# Shaping a minibinder against an ACT domain-containing protein

The target is an ACT domain-containing protein from Gottschalkiaceae bacterium SANA.

Target sequence: MQTIYARLDKGMDSFIRVTSTLRRREFEITGMNLQAVTSGEGSHEMHIQLQGTHPETAERAMQQLEKLVDVTSIQLLKEEV

Starting binder: MSAKEIVRLFVSIAKQLVEDFPDAPDEVIIELLLDMAANALAKGRSEEEARRLLRELVRRLRRAIEEARRS

Nothing here comes from the bench: every structure and every change in binding is a model's prediction.

## The binder's loop and its flanking helices

What happens if the binder takes F21→Y and L32→I together? Its loop residue F21 rests against target G11, M12, L34 and H44, while L32, in helix 2, touches target F15.

Result: Predicted affinity decreases, and the starting design remains the running best. Y21 gains a hydrogen bond to target H44 but loses L34, and I32 trades target F15 for T19. The new bond may not repay the lost hydrophobic packing, though either mutation could be responsible.

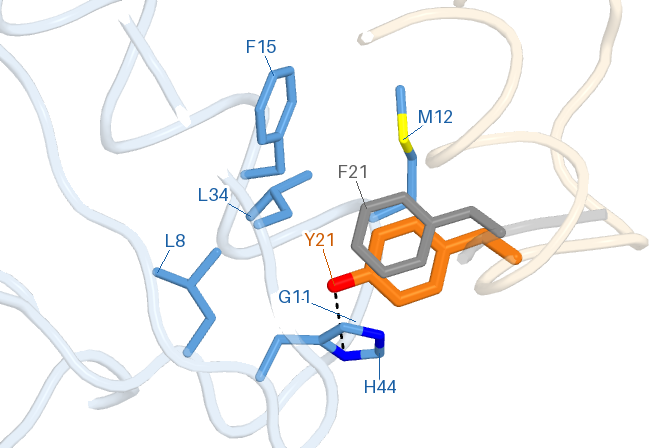
F21→Y near target G11, M12, L34 and H44, with the old side chain gray, the new one orange and target residues blue. Throughout, dashed lines are the polar contacts of just the one model drawn; only those that persist from model to model count as bonds in the text.

How about L17→M with K43→P? Binder L17, in helix 1, lies against target M12 and F15, and loop residue K43 forms a salt bridge with target E28.

Result: This mutant scores far below the running best and cannot be placed reliably on the target. Methionine is more flexible than leucine, and proline removes a charge while constraining the backbone, so either might unsettle the fit.

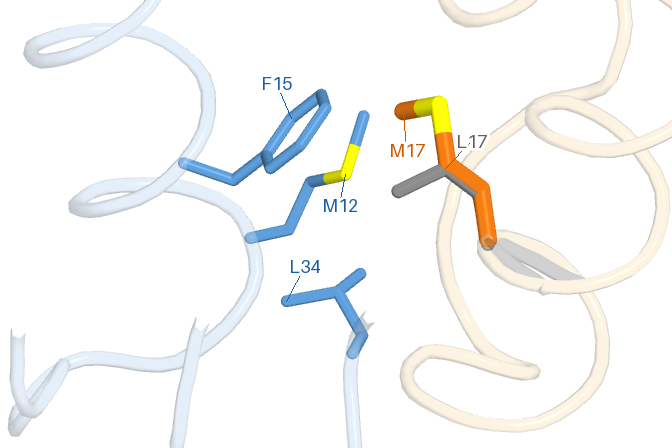
L17→M beside target M12, F15 and L34, with the mutant laid onto the earlier design's pose.

## Helix 1 along the target's strand

Binder I13 sits against M32 on a strand of the target. Does I13→L, which only moves a branch of the side chain, make a difference?

Result: Predicted affinity is far lower, and no dependable bound arrangement emerges. The two side chains are similarly hydrophobic, which suggests that shape matters here.

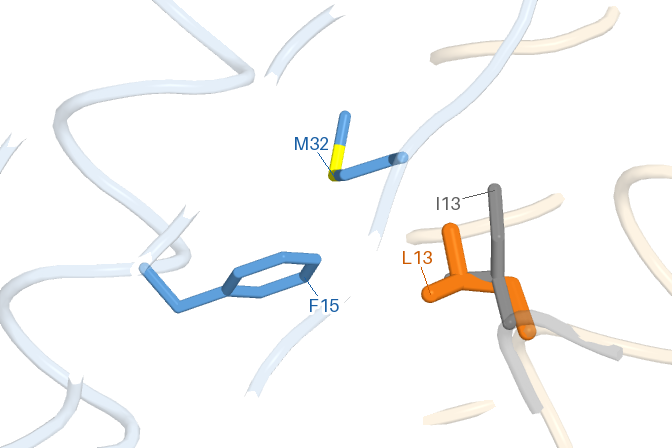
I13→L with target F15 and M32.

One turn away, binder L9 covers target T30 and G31. What does L9→R do?

Result: The mutation is computed to be strongly unfavorable, leaving the binder's position uncertain. Glycine has no side chain, so target G31 probably offers a shallow surface that a compact leucine covers better than a long, charged arginine.

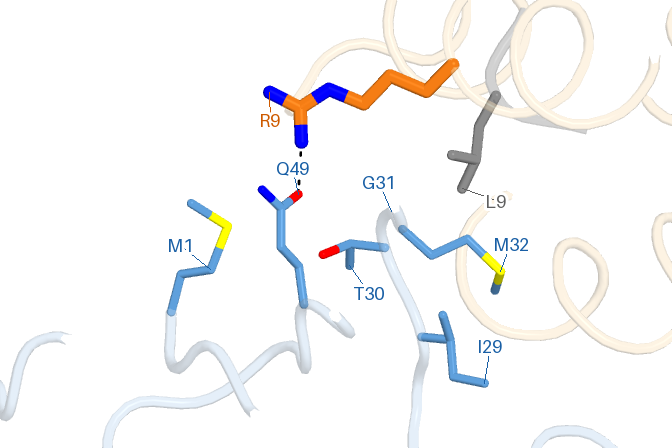
L9→R among target I29, T30, G31, M32 and Q49.

And what of L9→H, which offers target T30 and G31 a small ring in place of leucine?

Result: Predicted affinity decreases sharply, again without a convincing complex. Flat, polar histidine may be unable to reproduce leucine's nonpolar fit. The starting design is still the running best.

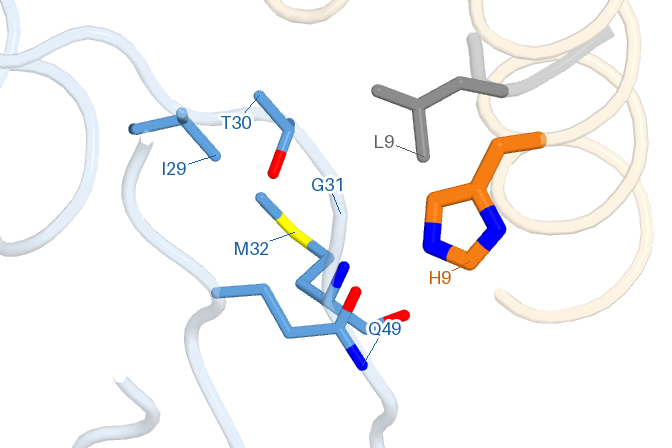
L9→H near target I29, T30, G31, M32 and Q49.

At the end of helix 1, binder D20 touches target L34 and H44. What follows when D20→A removes its carboxylate?

Result: Predicted affinity increases, and this mutant becomes the running best. A20 keeps the contact with target L34 and hydrogen-bonds to H44 through its own backbone, while binder L9 now also reaches target I29. Alanine plausibly avoids the cost of partly burying a charge beside leucine, and it suits a helix well.

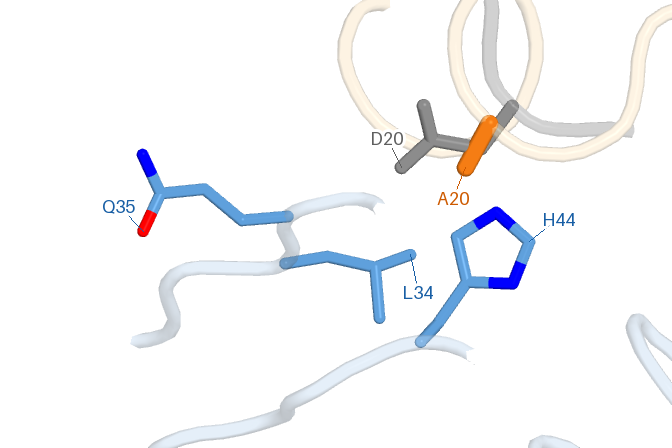
D20→A with target L34, Q35 and H44.

## Charged positions at the periphery

Binder K43 pairs with target E28. How does K43→R, which keeps the positive charge, compare?

Result: Predicted affinity is essentially unchanged, so K43 stays. R43 only grazes target E28. Giving up the salt bridge at no clear cost suggests that it contributes little, as is common for charge pairs exposed to water.

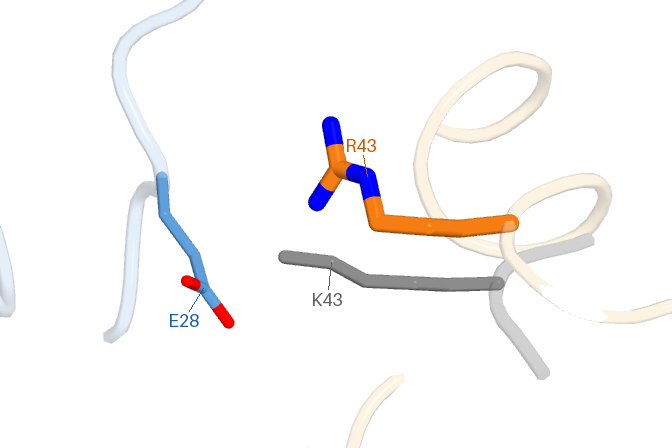
K43→R and target E28.

Binder E5, in helix 1, has no lasting contact with the target. Does neutralizing it through E5→Q matter?

Result: The mutant scores about level with the running best and is not kept. Q5 finds no steady partner either, so the charge here seems to have little bearing on the interface.

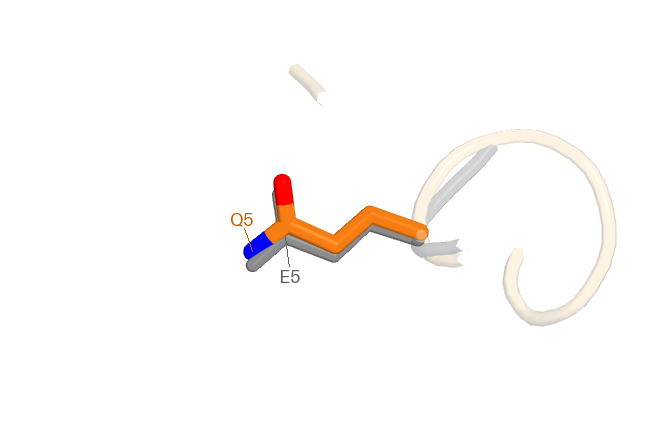
E5→Q, with no target residue close enough to be drawn.

## Across the target's strand and helix

What if L9→F is combined with M36→Q? Binder L9 now spans target I29, T30 and G31, and M36, in helix 2, leans on target T19.

Result: Predicted affinity is much lower. F9 touches the same residues as leucine and Q36 hydrogen-bonds to target T19, but binder M1 loses target T30 and binder A24 loses target M12. The bulkier ring or the polar amide may alter how the binder sits; their effects cannot be separated.

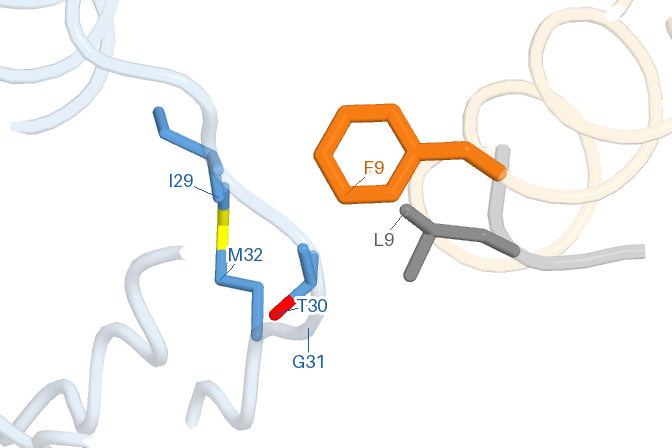
L9→F against target I29, T30, G31 and M32.

Return to binder I13 and its contact with target M32. What comes of the polar replacement I13→Q?

Result: It scores far below the running best. Q13 still touches target M32 and adds a hydrogen bond to its backbone, yet binder M1 parts from target T30 and binder L9 from target I29. Together with the leucine mutant, this suggests that isoleucine's particular shape helps seat helix 1.

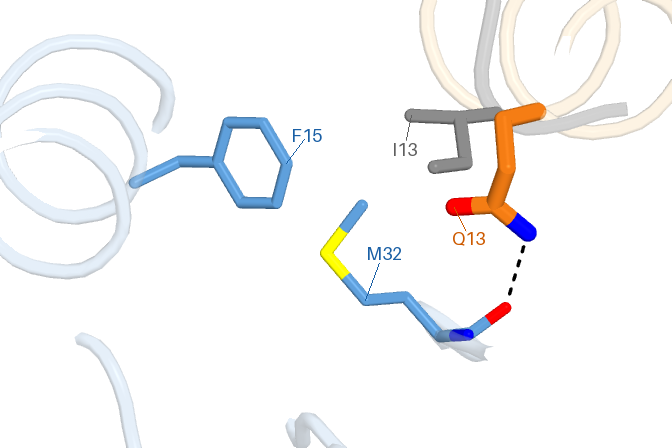
I13→Q beside target F15 and M32.

Binder F21 currently contacts target G11, M12, F15, L34 and H44, whereas N39, in helix 2, has no regular partner on the target. What would you expect from F21→L with N39→Q?

Result: The pair is computed to be favorable, and both mutations join D20→A in the running best. L21 retains those contacts except F15, while Q39 lies against target R23 and hydrogen-bonds to its backbone. Glutamine's extra methylene may supply the necessary reach, and leucine may fill the loop's site adequately, but neither can be credited alone.

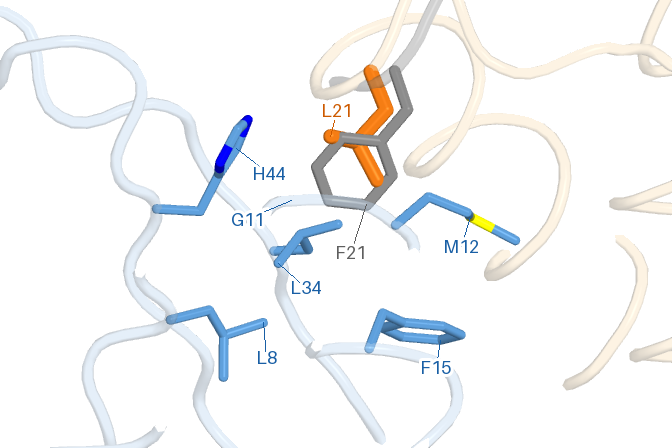
F21→L among target G11, M12, F15, L34 and H44.

## Around target M12

Binder L17 touches target M12 and F15, and binder V28, in helix 2, also meets M12. Where do L17→I and V28→G lead?

Result: Predicted affinity is lower than for the running best. I17 holds on to target F15 only, and G28 makes no persistent contact. Uncovering target M12 is a likely cost, and glycine may also loosen helix 2.

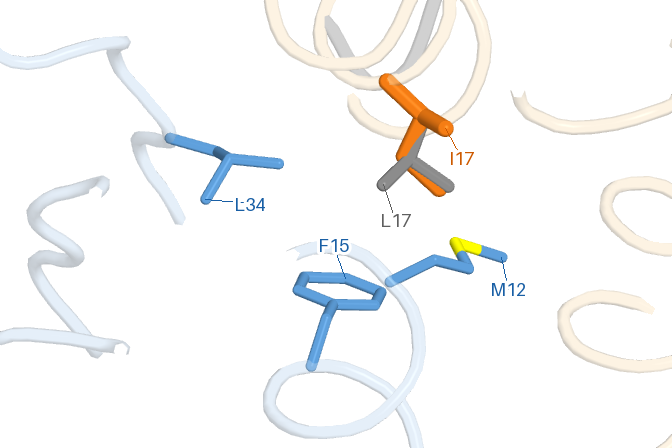
L17→I with target M12, F15 and L34.

What about F10→H with A24→V? Binder F10, in helix 1, makes no steady contact with the target, and A24, in the loop, touches target M12.

Result: This mutant scores above the running best and replaces it, carrying both mutations forward. H10 remains off the interface and V24 stays on target M12. Elsewhere, binder I13 gains target F15, and binder Q39 adds a hydrogen bond to target R23. Valine may cover the methionine more fully, although an indirect effect of H10 is also possible.

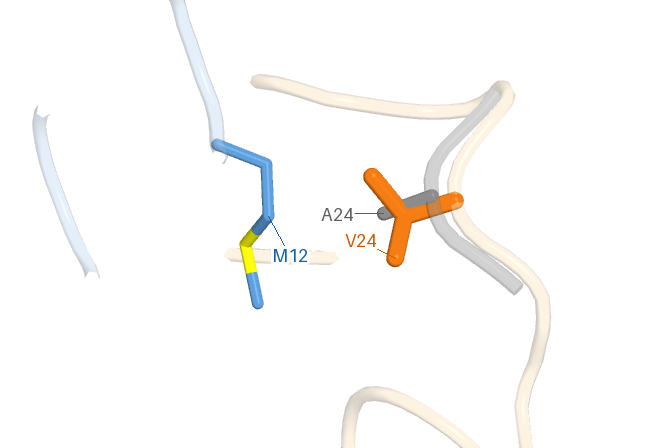
A24→V next to target M12.

## The two ends of helix 1

The binder's first residue, M1, rests on target T30 and uses its backbone to hydrogen-bond to target E28. What is the effect of M1→V?

Result: Predicted affinity decreases steeply, with no trustworthy placement of the binder. Valine could in principle make the same backbone bond, so the loss may reflect methionine's longer, more adaptable side chain. These modest contacts do not fully explain so large an effect.

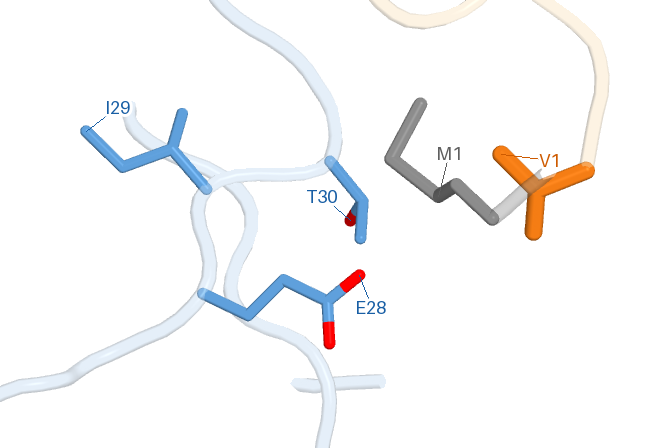
M1→V near target E28, I29 and T30, with the mutant superimposed on the earlier design's pose.

Just past the other end of the helix, binder L21 nestles against target G11, M12 and H44. How does L21→G fare?

Result: It is computed to be highly unfavorable, and the complex is no longer well defined. Glycine removes the packing side chain and frees the loop's backbone, both probably costly at a site that accommodates leucine or phenylalanine.

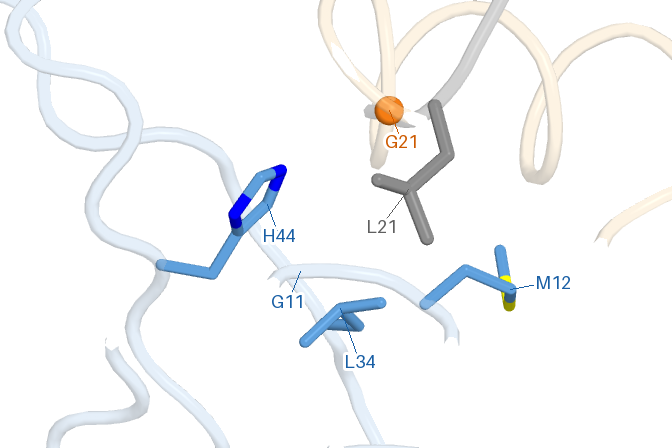
L21→G with target G11, M12, L34 and H44.

## The contact faces of both helices

Suppose A20→H comes with D35→Y: which way does the prediction move? Binder A20 touches target L34 and Q35 and bonds through its backbone to H44, while binder D35, in helix 2, forms a salt bridge with target R23.

Result: The mutant scores far below the running best. H20 keeps alanine's contacts and adds a hydrogen bond to the backbone of target L34. However, Y35 gives up the salt bridge and merely brushes target S20, and binder Q39 loses its packing on target R23 and its bond to that residue's backbone. Disruption around R23 is a plausible cause, though H20 may share the blame.

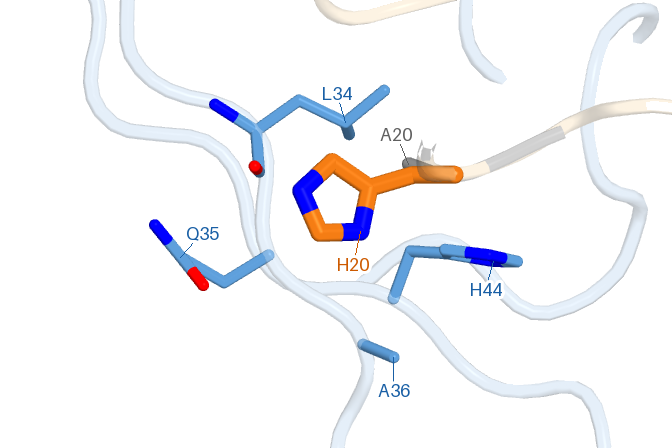
A20→H beside target L34, Q35, A36 and H44.

Binder L32 lies against F15 and I16 on the target's helix. What does L32→T change?

Result: Predicted affinity is far lower. T32 has no stable contact with the target, and the binder shifts position. Its M36 leaves target R23, and its Q39 loses the hydrogen bonds to that arginine. Short, polar threonine probably cannot fill leucine's place. The earlier isoleucine, also branched close to the backbone, lost target F15 too, so leucine's reach and shape may hold helix 2 in register.

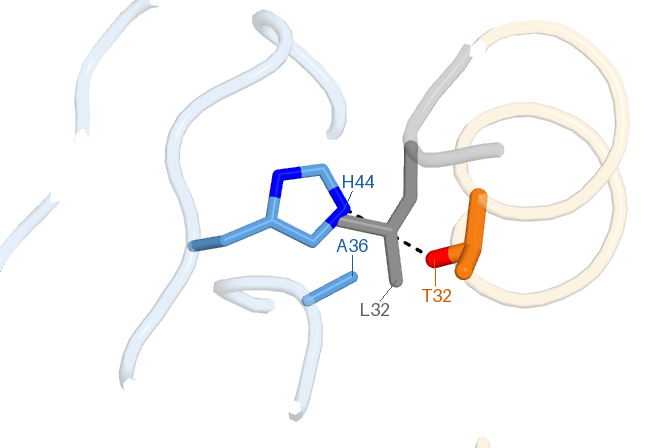
L32→T with target A36 and H44, the old binder laid onto the new pose.

In the running best, binder L9 covers target T30 and G31. How does that surface respond to L9→Y?

Result: Predicted affinity decreases greatly, and no reliable docking is found, so leucine stays. Arginine, histidine and tyrosine each fare badly here alone, as does phenylalanine in a double mutant, pointing to a preference for a compact aliphatic side chain.

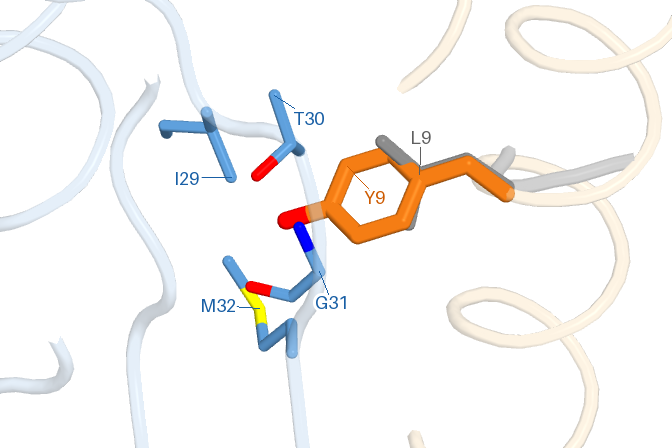
L9→Y near target I29, T30, G31 and M32, with the mutant overlaid on the earlier design's pose.

## The whole interface

The best design overall carries F10→H, D20→A, F21→L, A24→V and N39→Q. Its predicted affinity is far higher than the starting design's, and its interface is modelled with confidence.

Final binder: MSAKEIVRLHVSIAKQLVEALPDVPDEVIIELLLDMAAQALAKGRSEEEARRLLRELVRRLRRAIEEARRS

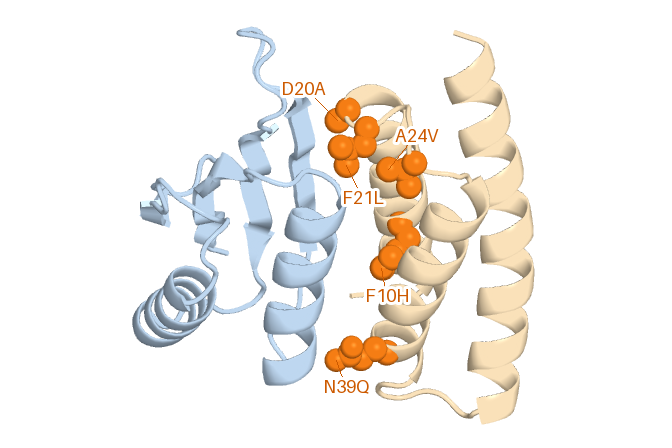
The final complex, with the target pale blue, the binder pale orange and side chains that differ from the start as orange spheres.

Along the target's strand, the predictions favor nonpolar side chains of specific shape: binder M1 on target T30, L9 over target T30 and G31, and I13 against target F15 and M32. Binder Q16 hydrogen-bonds to the backbone of target M32 and L34, although no mutant tests its importance. At binder position 20, small, neutral alanine is preferred to aspartate.

Around target M12, F15 and I16, the predictions favor aliphatic cover from binder L17, L21, V24 and L32, with the clearest evidence for L21 and L32. Target R23 appears best served by a combination of binder residues: an acid at 35, methionine at 36 and glutamine at 39, though that support comes from double mutants. Binder positions 5 and 43 tolerate the conservative mutations tried.

The predictions argue against rings or charge at binder position 9, against reshaping or adding polarity to I13, and against shortening M1, L21 or L32. They also discourage trading existing contacts for a new hydrogen bond, since several mutants gain one, lose packing and score below the running best.